# A minibinder for choline-phosphate cytidylyltransferase

The target was choline-phosphate cytidylyltransferase from Pentapetalae, an enzyme of phosphatidylcholine synthesis. The sequence used may represent a single domain.

Target sequence: MTTEVREQAQQDPPTDRPVRVYADGIYDLFHYGHARSLEQAKKLFPNTYLLVGCCNDELTHQFKGKTVMTDKERYESLRHCKWVDEVIPDAPWVVTAEFLDKHQIDYVAHDALPYADASGASNDVYDFVSALLISFYRS

Starting binder, 87 residues: GPINILPRGFKNLKEATIALTALQLRYMTSKEELIYVAKVLRESAEKKNEPDRKEVVELLDRSIEALEKSDGSIEELKKLLMDILTN

The predicted pose of the binder on its target:
């Protein structure tokens, strides 16, 4: 999956309020990699409000398989992550314009590259978060 | 890679739908999942009062039909979906 979201209309992020950034995932067995990714999302802008969606067990088990933690445990783990301003439980599997409007989301954060071990040439491998600008006309 | 922040605002519903589809595809691993994504985005698009609503719904209907008939790899199916939406 190499598709990059193409640039649409030119718009700057808001400067007079927190920038609302959304990330989602399963977050099973919450660990340092999850926390680092969320830190990167939180730090995309000087004043970021980070919303994190976590999918429920039913949809996760249907499309990805069983988890070790229940959805309630996964939600609670996220609530204890210092970078997360708001947890959205029962997150939709599919992000729609309606969802983005409902939560007034300015940007959707996603990893630029999959998690992978470095070859023997590198000491450090880090996930990077790319912000995807999503702003829709509301008429 | 570097953080890629794109300008806000889509010209129309088609461009928004293409962007939302591309966003979802990163983590999709099955044909069932792709069809589910297309169906949800189709229902969402149908509710919008936008000039290109009917075109977008038609593209998504064609995508769903094509996905249901195809037996390629997940990567081939993702390409099929994006090819239909971008034409």
């Amino acid at each position: 999956m190499t598709t990059e979201v193409r640039e649409q209309a030119q718009q700057d992020p808001p400067t007079d309020r927190p920038v609302r950034v959304y990330a989602d995932g399963i977050y099973d067995l919450f660990h340092y990699g999850h926390a680092r990714s969320l830190e990167q999302a939180k730090k995309l802008f000087p004043n970021t409000y980070l919303l994190v969606g976590c999918c429920n067990d039913e949809l996760t088990h249907q499309f990805k398989g069983k988890t070790v933690m229940t959805d309630k445990e996964r939600y609670e783990s996220l609530r204890h992550c210092k970078w997360v301003d708001e947890v959205i439980p029962d997150a939709p599997w599919v992000v729609t314009a309606e969802f983005l409007d409902k939560h007034q989301i300015d940007y959707v954060a996603h990893d630029a590259l999959p998690y992978a071990d470095a070859s023997g040439a590198s000491n450090d491998v880090y996930d990077f978060v790319s912000a995807l600008l999503i702003s829709f006309y509301r008429s | 890679g570097p953080i890629n922040i794109l300008p806000r605002g889509f010209k129309n519903l088609k461009e928004a739908t293409i962007a939302l589809t591309a966003l979802q595809l990163r983590y999709m691993t099955s044909k069932e999942e792709l069809i589910y994504v297309a169906k949800v985005l189709r229902e969402s698009a149908e509710k919008k009062n936008e000039p290109d609503r009917k075109e977008v719904v038609e593209l998504l209907d064609r995508s769903i039909e094509a996905l249901e008939k195809s037996d390629g790899s997940i990567e081939e199916l993702k390409k099929l979906l994006m090819d239909i939406l971008t034409n």

The site included the target's strand around Y107 to H110, its loop from W93 to T96, and its helical residues Q62, F63 and K64. The binder met them mainly with its first strand and first two helices.

All structures and binding outcomes here were predicted, and none was checked by experiment. Each candidate was made from the best design so far, called the reference, and compared with it. Swaps always name binder residues.

## 1. Candidate P7->K

My guess is that P7->K left binding about unchanged. In the binder's first strand, proline had rested against target Q10 and L133, whereas lysine lay against target Y107 in a shifted pose. The exchange was apparently even, and the starting design remained the reference.

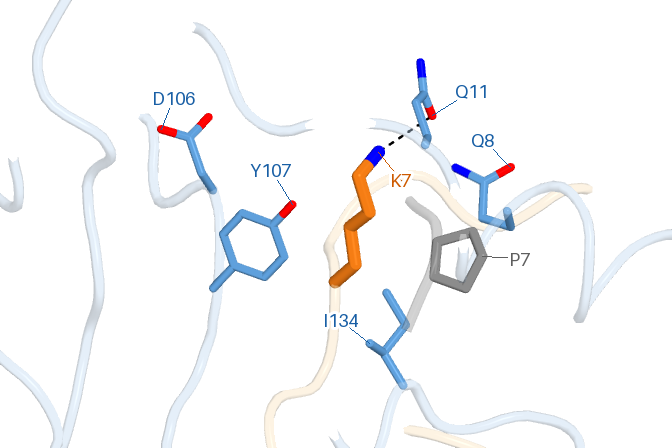
P7->K near target D106 and Y107, with the old binder overlaid on the new pose, the old side chain gray, the new one orange and target residues blue. These views use one predicted model apiece and draw its polar contacts as dashes; the text goes by what most predictions agree on, which may be fewer bonds.

## 2. Candidate L23->F

Adding L23->F to the binder was predicted to make binding tighter. This first-helix position met target V108 and H110 before and after, but the pose adjusted and binder R26 reached target Y126. The larger, flat ring probably covered the target strand better than leucine had. This candidate became the reference.

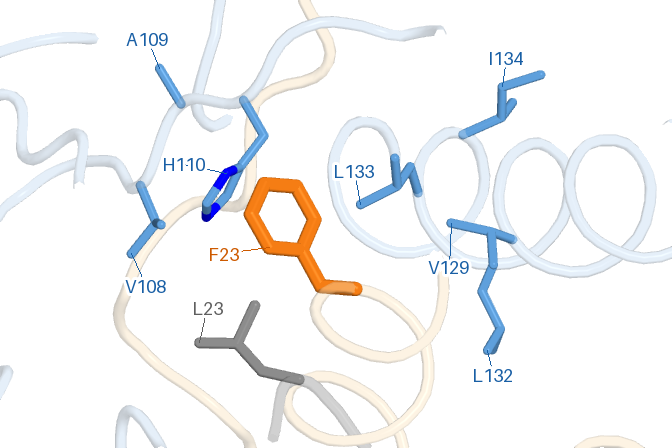
L23->F beside target V108, A109 and H110.

## 3. Candidate E33->D

With E33->D, the binder's modelled hold on the target loosened greatly. From the second helix, glutamate had formed a salt bridge with target K64, hydrogen-bonded to target W93 and leaned on target F63. Aspartate only grazed the aromatic pair, and the binder's N-terminus lost contact with target Q40 and A112.

Aspartate keeps the charge but is one carbon shorter, so reach was the likely problem. E33 was retained.

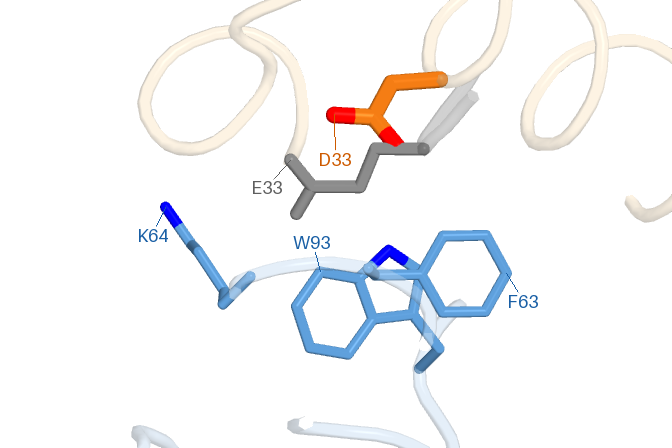
E33->D with target F63, K64 and W93.

## 4. Candidate N4->K

Scoring N4->K suggested essentially unchanged binding to the target. This strand position shared a backbone hydrogen bond with target H110, an interaction that needs no particular side chain. Lysine preserved it and also met target Y126, to no evident benefit. The reference stood.

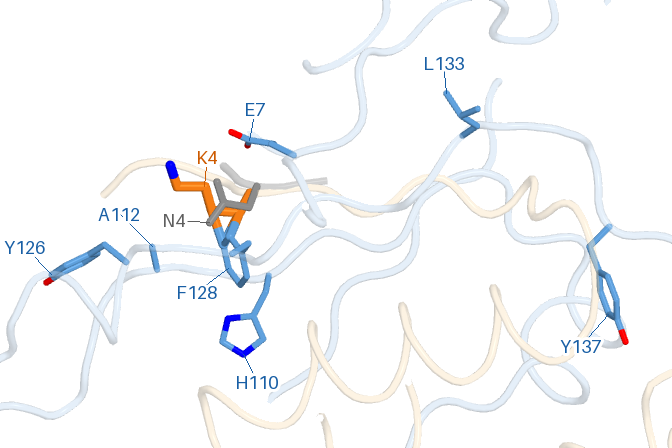
N4->K near target H110, A112 and Y126.

## 5. Candidate Q24->M

Relative to the reference, Q24->M was predicted to be highly detrimental to binding. Both side chains extended from the first helix to target V94 and V95, but only glutamine hydrogen-bonded to the backbone of target V95. Methionine has no side-chain donor, and losing that anchor plausibly explained the altered pose and the setback. The swap was dropped.

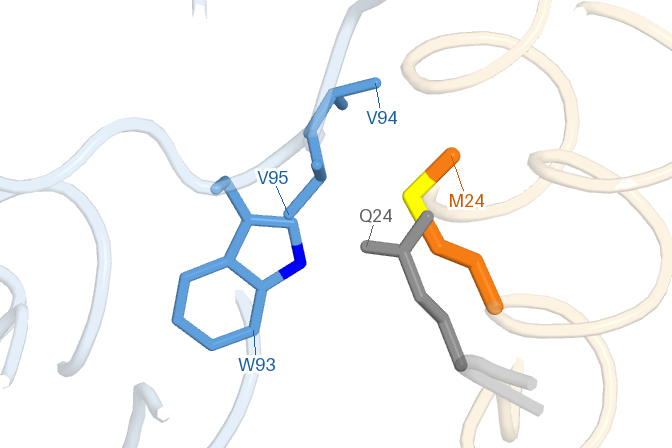
Q24->M beside target W93, V94 and V95.

## 6. Candidate P2->A, R8->H, L20->I, F23->H

My guess is that P2->A, R8->H, L20->I and F23->H together weakened binding severely. In a binder loop, R8 had made a salt bridge with target D101 and hydrogen bonds to the target backbone at I105 and D106. Histidine gave these up and lay against target Y137.

Binder A2 lost proline's backbone bond to target A112, and binder I20 only brushed target V95 to A97, where leucine had nestled. Binder H23 kept the ring's partners and added target L132 and I134, while binder N4 lost its bond to target H110. Lost anchoring seems a likely cause, but no swap was isolated. None was kept.

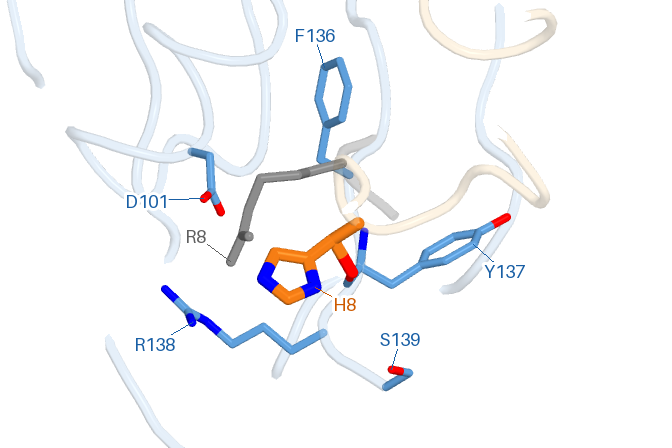
R8->H near target D101 and Y137, with the old binder overlaid on the new pose.

## 7. Candidate Y36->H

Adding Y36->H was expected to make binding weaker. Tyrosine in the second helix had spanned target F63, W93 and V94, and histidine no longer reached the valine. A smaller, more polar ring probably suited this hydrophobic patch less well. The repositioned binder gained hydrogen bonds to target K64 and E98 but lost contacts with target D111, A112 and Y126. Y36 stayed.

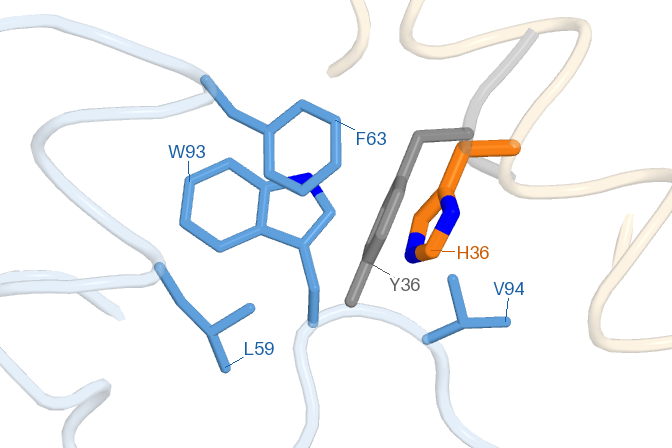
Y36->H among target L59, F63, W93 and V94.

## 8. Candidate R8->K, F23->M, Q24->H, K78->R

With R8->K, F23->M, Q24->H and K78->R, the predicted hold on the target loosened. Despite its positive charge, binder K8 lost arginine's links to target D101, I105 and D106 and met target Q11 instead.

Binder M23 touched more of the target than phenylalanine had, binder H24 preserved the bond to target V95, and binder position 78 had no lasting contact either way. The losses at position 8, along with N-terminal contacts to target Q40 and A112, may have outweighed the gains. The reference was unchanged.

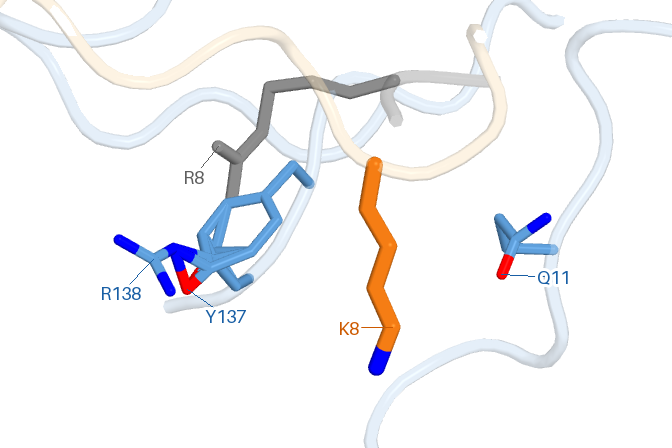
R8->K near target Q11, Y137 and R138, with the old binder overlaid on the new pose.

## 9. Candidate N4->K, R26->H, V37->L, L41->F

Scoring N4->K, R26->H, V37->L and L41->F suggested better binding to the target. In the binder's second helix, L37 still met target V94, and F41 still met target V94 and T96, each with a larger hydrophobic side chain. Binder T29 gained a hydrogen bond to target K64.

There were losses too. Binder K4 only skimmed the target strand, binder H26 lacked arginine's contact with target Y126, and bonds to target D111 and A112 disappeared. Fuller packing around target V94 may have compensated, though only N4->K had been tested alone, with a neutral result. All four swaps entered the new reference.

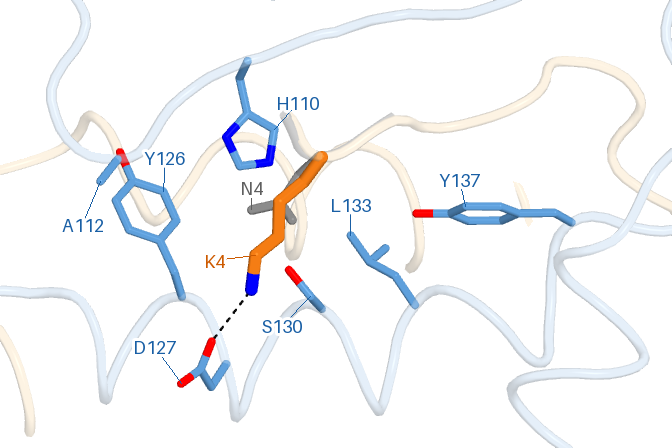
N4->K near target H110, A112 and S130.

## 10. Candidate P7->K

Relative to this reference, P7->K was predicted to be beneficial for binding. Proline and lysine both lay against target Y107, but as the pose changed, binder I3 gained contacts with target A41 and A109. Removing proline's backbone constraint may have let the strand settle better.

The same swap had been neutral in the starting design, so its value apparently depended on the surrounding sequence. This time it was carried forward.

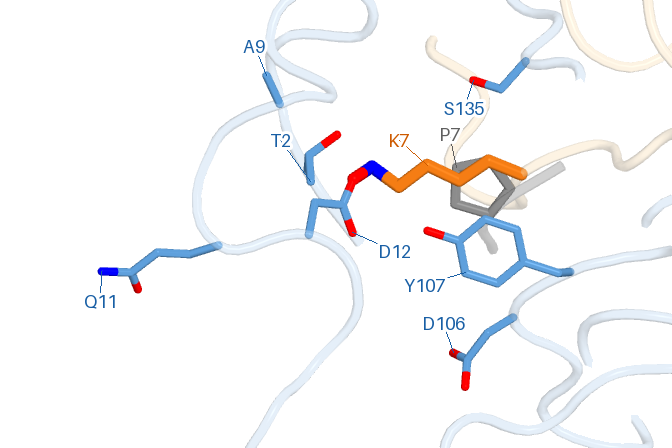
P7->K near target Q11, D106 and Y107.

## 11. Candidate T29->Y, E32->H, Y36->V, M82->V

My guess is that T29->Y, E32->H, Y36->V and M82->V weakened binding sharply. Binder positions 29 and 32 lost their hydrogen bonds to target K64 and Q62, respectively. Binder V36 kept target F63 but fell short of target W93 and V94.

New contacts, from binder Y29 to target Y115 and binder V82 to target V129, apparently could not offset this damage around the second helix. The set was discarded.

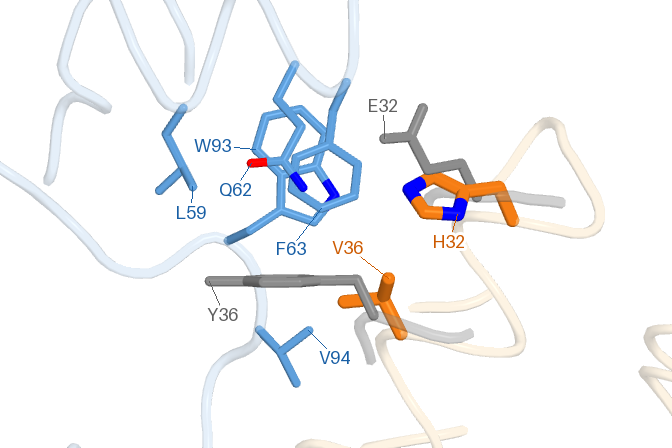
Y36->V and E32->H with target Q62, F63, W93 and V94.

## 12. Candidate L20->F, A22->L, L25->Y, Y27->H

Adding L20->F, A22->L, L25->Y and Y27->H was predicted to make binding weaker. Along the binder's first helix, F20 traded target T96 for L100, L22 reached target F128 and V129, Y25 found no stable partner, and H27 hydrogen-bonded to target H110.

Elsewhere the binder gained polar links to target E98, but its R8 lost contact with target I105 and the backbone bond to target D106. Remodelling the helix may have unseated that loop. These swaps were not kept.

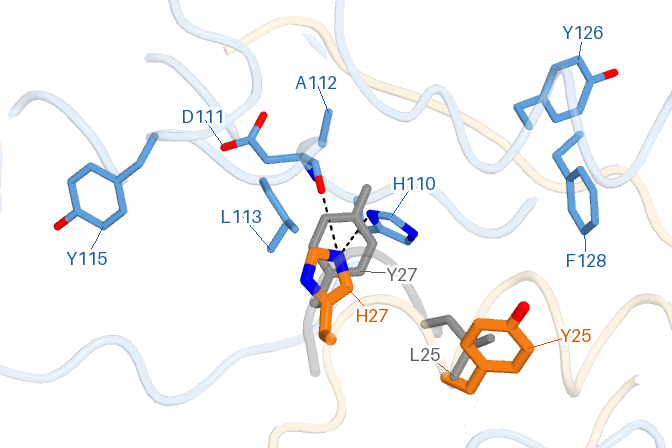
Y27->H and L25->Y near target H110, L113 and Y115.

## 13. Candidate I5->M, R8->E, F23->L, V40->D

With I5->M, R8->E, F23->L and V40->D, the computed hold loosened drastically. The binder could not be placed reliably, so only the old contacts offered clues.

R8->E reversed a charge that had paired with target D101, and V40->D put a carboxylate where valine had met hydrophobic target V94. The other swaps altered side chains resting on the target strand. Any of them could have contributed, and the reference stood.

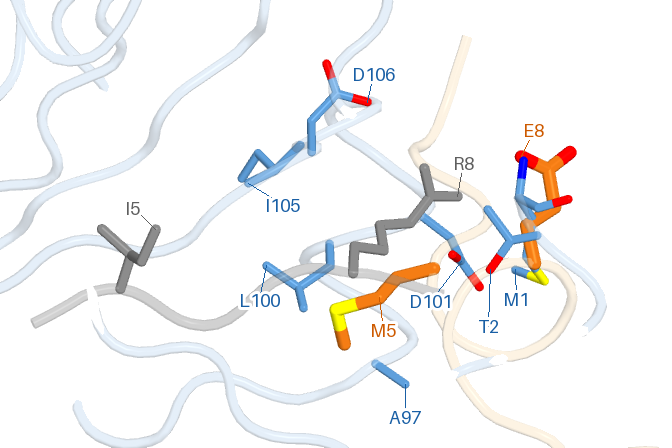
I5->M and R8->E near target D101, I105 and D106, with the variant overlaid on the earlier design's pose.

## 14. Candidate L20->F, F23->Y, Y36->W, F41->Y

Scoring L20->F, F23->Y, Y36->W and F41->Y suggested much poorer binding. Binder Y23 exchanged target A109 and H110 for L132 and I134, and binder W36 exchanged target W93 and V94 for L59. Binder F20 added target L100, and binder Y41 hydrogen-bonded to the backbone of target V95.

Every swap added bulk, which perhaps pushed the binder out of position, since its I3 also left target Q40, A41 and A109. The candidate was set aside.

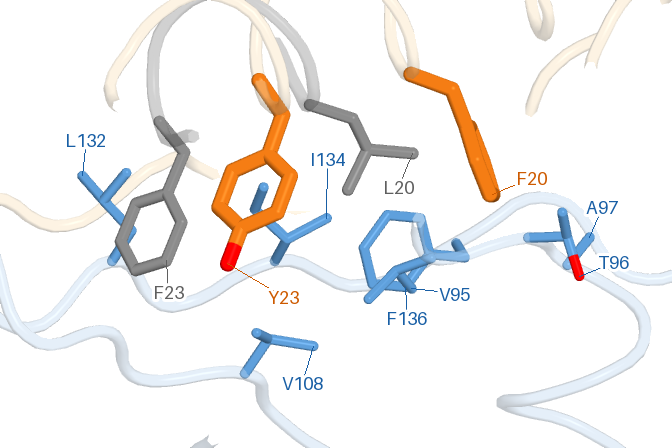
L20->F and F23->Y near target T96, A97, V108 and I134.

## 15. Candidate E15->M

Relative to the reference, E15->M was predicted to be roughly neutral for binding. Glutamate at this first-helix position had no persistent partner, while methionine reached target F136. That contact was probably too peripheral to matter, and E15 was retained.

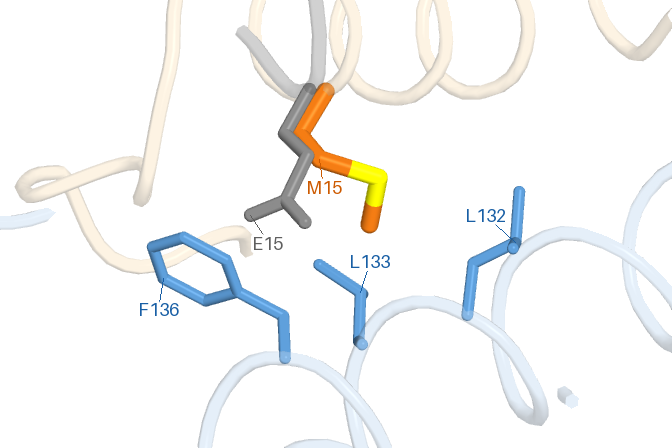
E15->M near target L132, L133 and F136.

## 16. Candidate L37->I

My guess is that L37->I weakened binding. Both isomers sat against target V94, so the contacts did not explain the result. Isoleucine branches closer to the backbone and may have fitted this helical position less comfortably. L37 stayed.

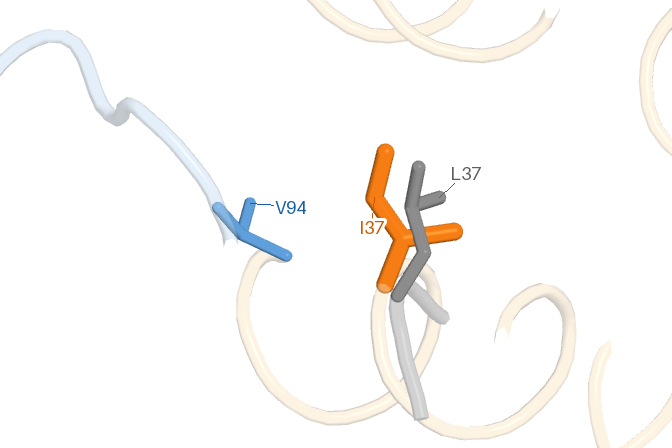
L37->I beside target V94.

## The best design

Candidate 10 was the best overall, with a confidently modelled interface and far better predicted binding than the start. It carried N4->K, P7->K, L23->F, R26->H, V37->L and L41->F.

Final sequence: GPIKILKRGFKNLKEATIALTAFQLHYMTSKEELIYLAKVFRESAEKKNEPDRKEVVELLDRSIEALEKSDGSIEELKKLLMDILTN

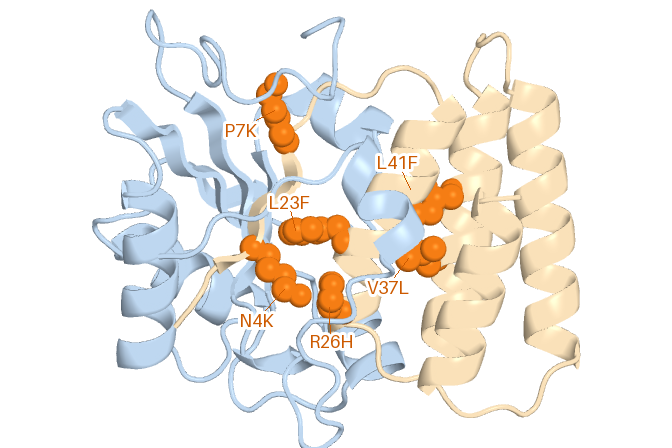
The whole final complex, with the target pale blue, the binder pale orange and side chains that differ from the start as orange spheres.

## What this target wants from a binder

The predictions favored a binder strand paired through its backbone with target V108 and H110. Binder I3 and I5 supplied hydrophobic contact, and lysine was preferred to proline at position 7 in the later background. Binder R8 tied the following loop to target D101 and D106. Every candidate replacing it fared worse, though always with other swaps present.

In the binder's helices, the predictions favored phenylalanine at 23 against the target strand, a hydrogen-bond donor such as glutamine at 24 for the backbone of target V95, and glutamate at 33 to reach target K64 and W93. Tyrosine at 36 bridged target F63, W93 and V94, while binder L37, V40 and F41 completed the hydrophobic cover of that valine.

The predictions argued against shortening binder E33, removing the donor at 24, or placing histidine at 36 or isoleucine at 37. Less directly, they disfavored acidic residues facing target D101 or V94, and enlarging several interface residues at once. Extra peripheral contacts seldom appeared to repay the loss of these anchors.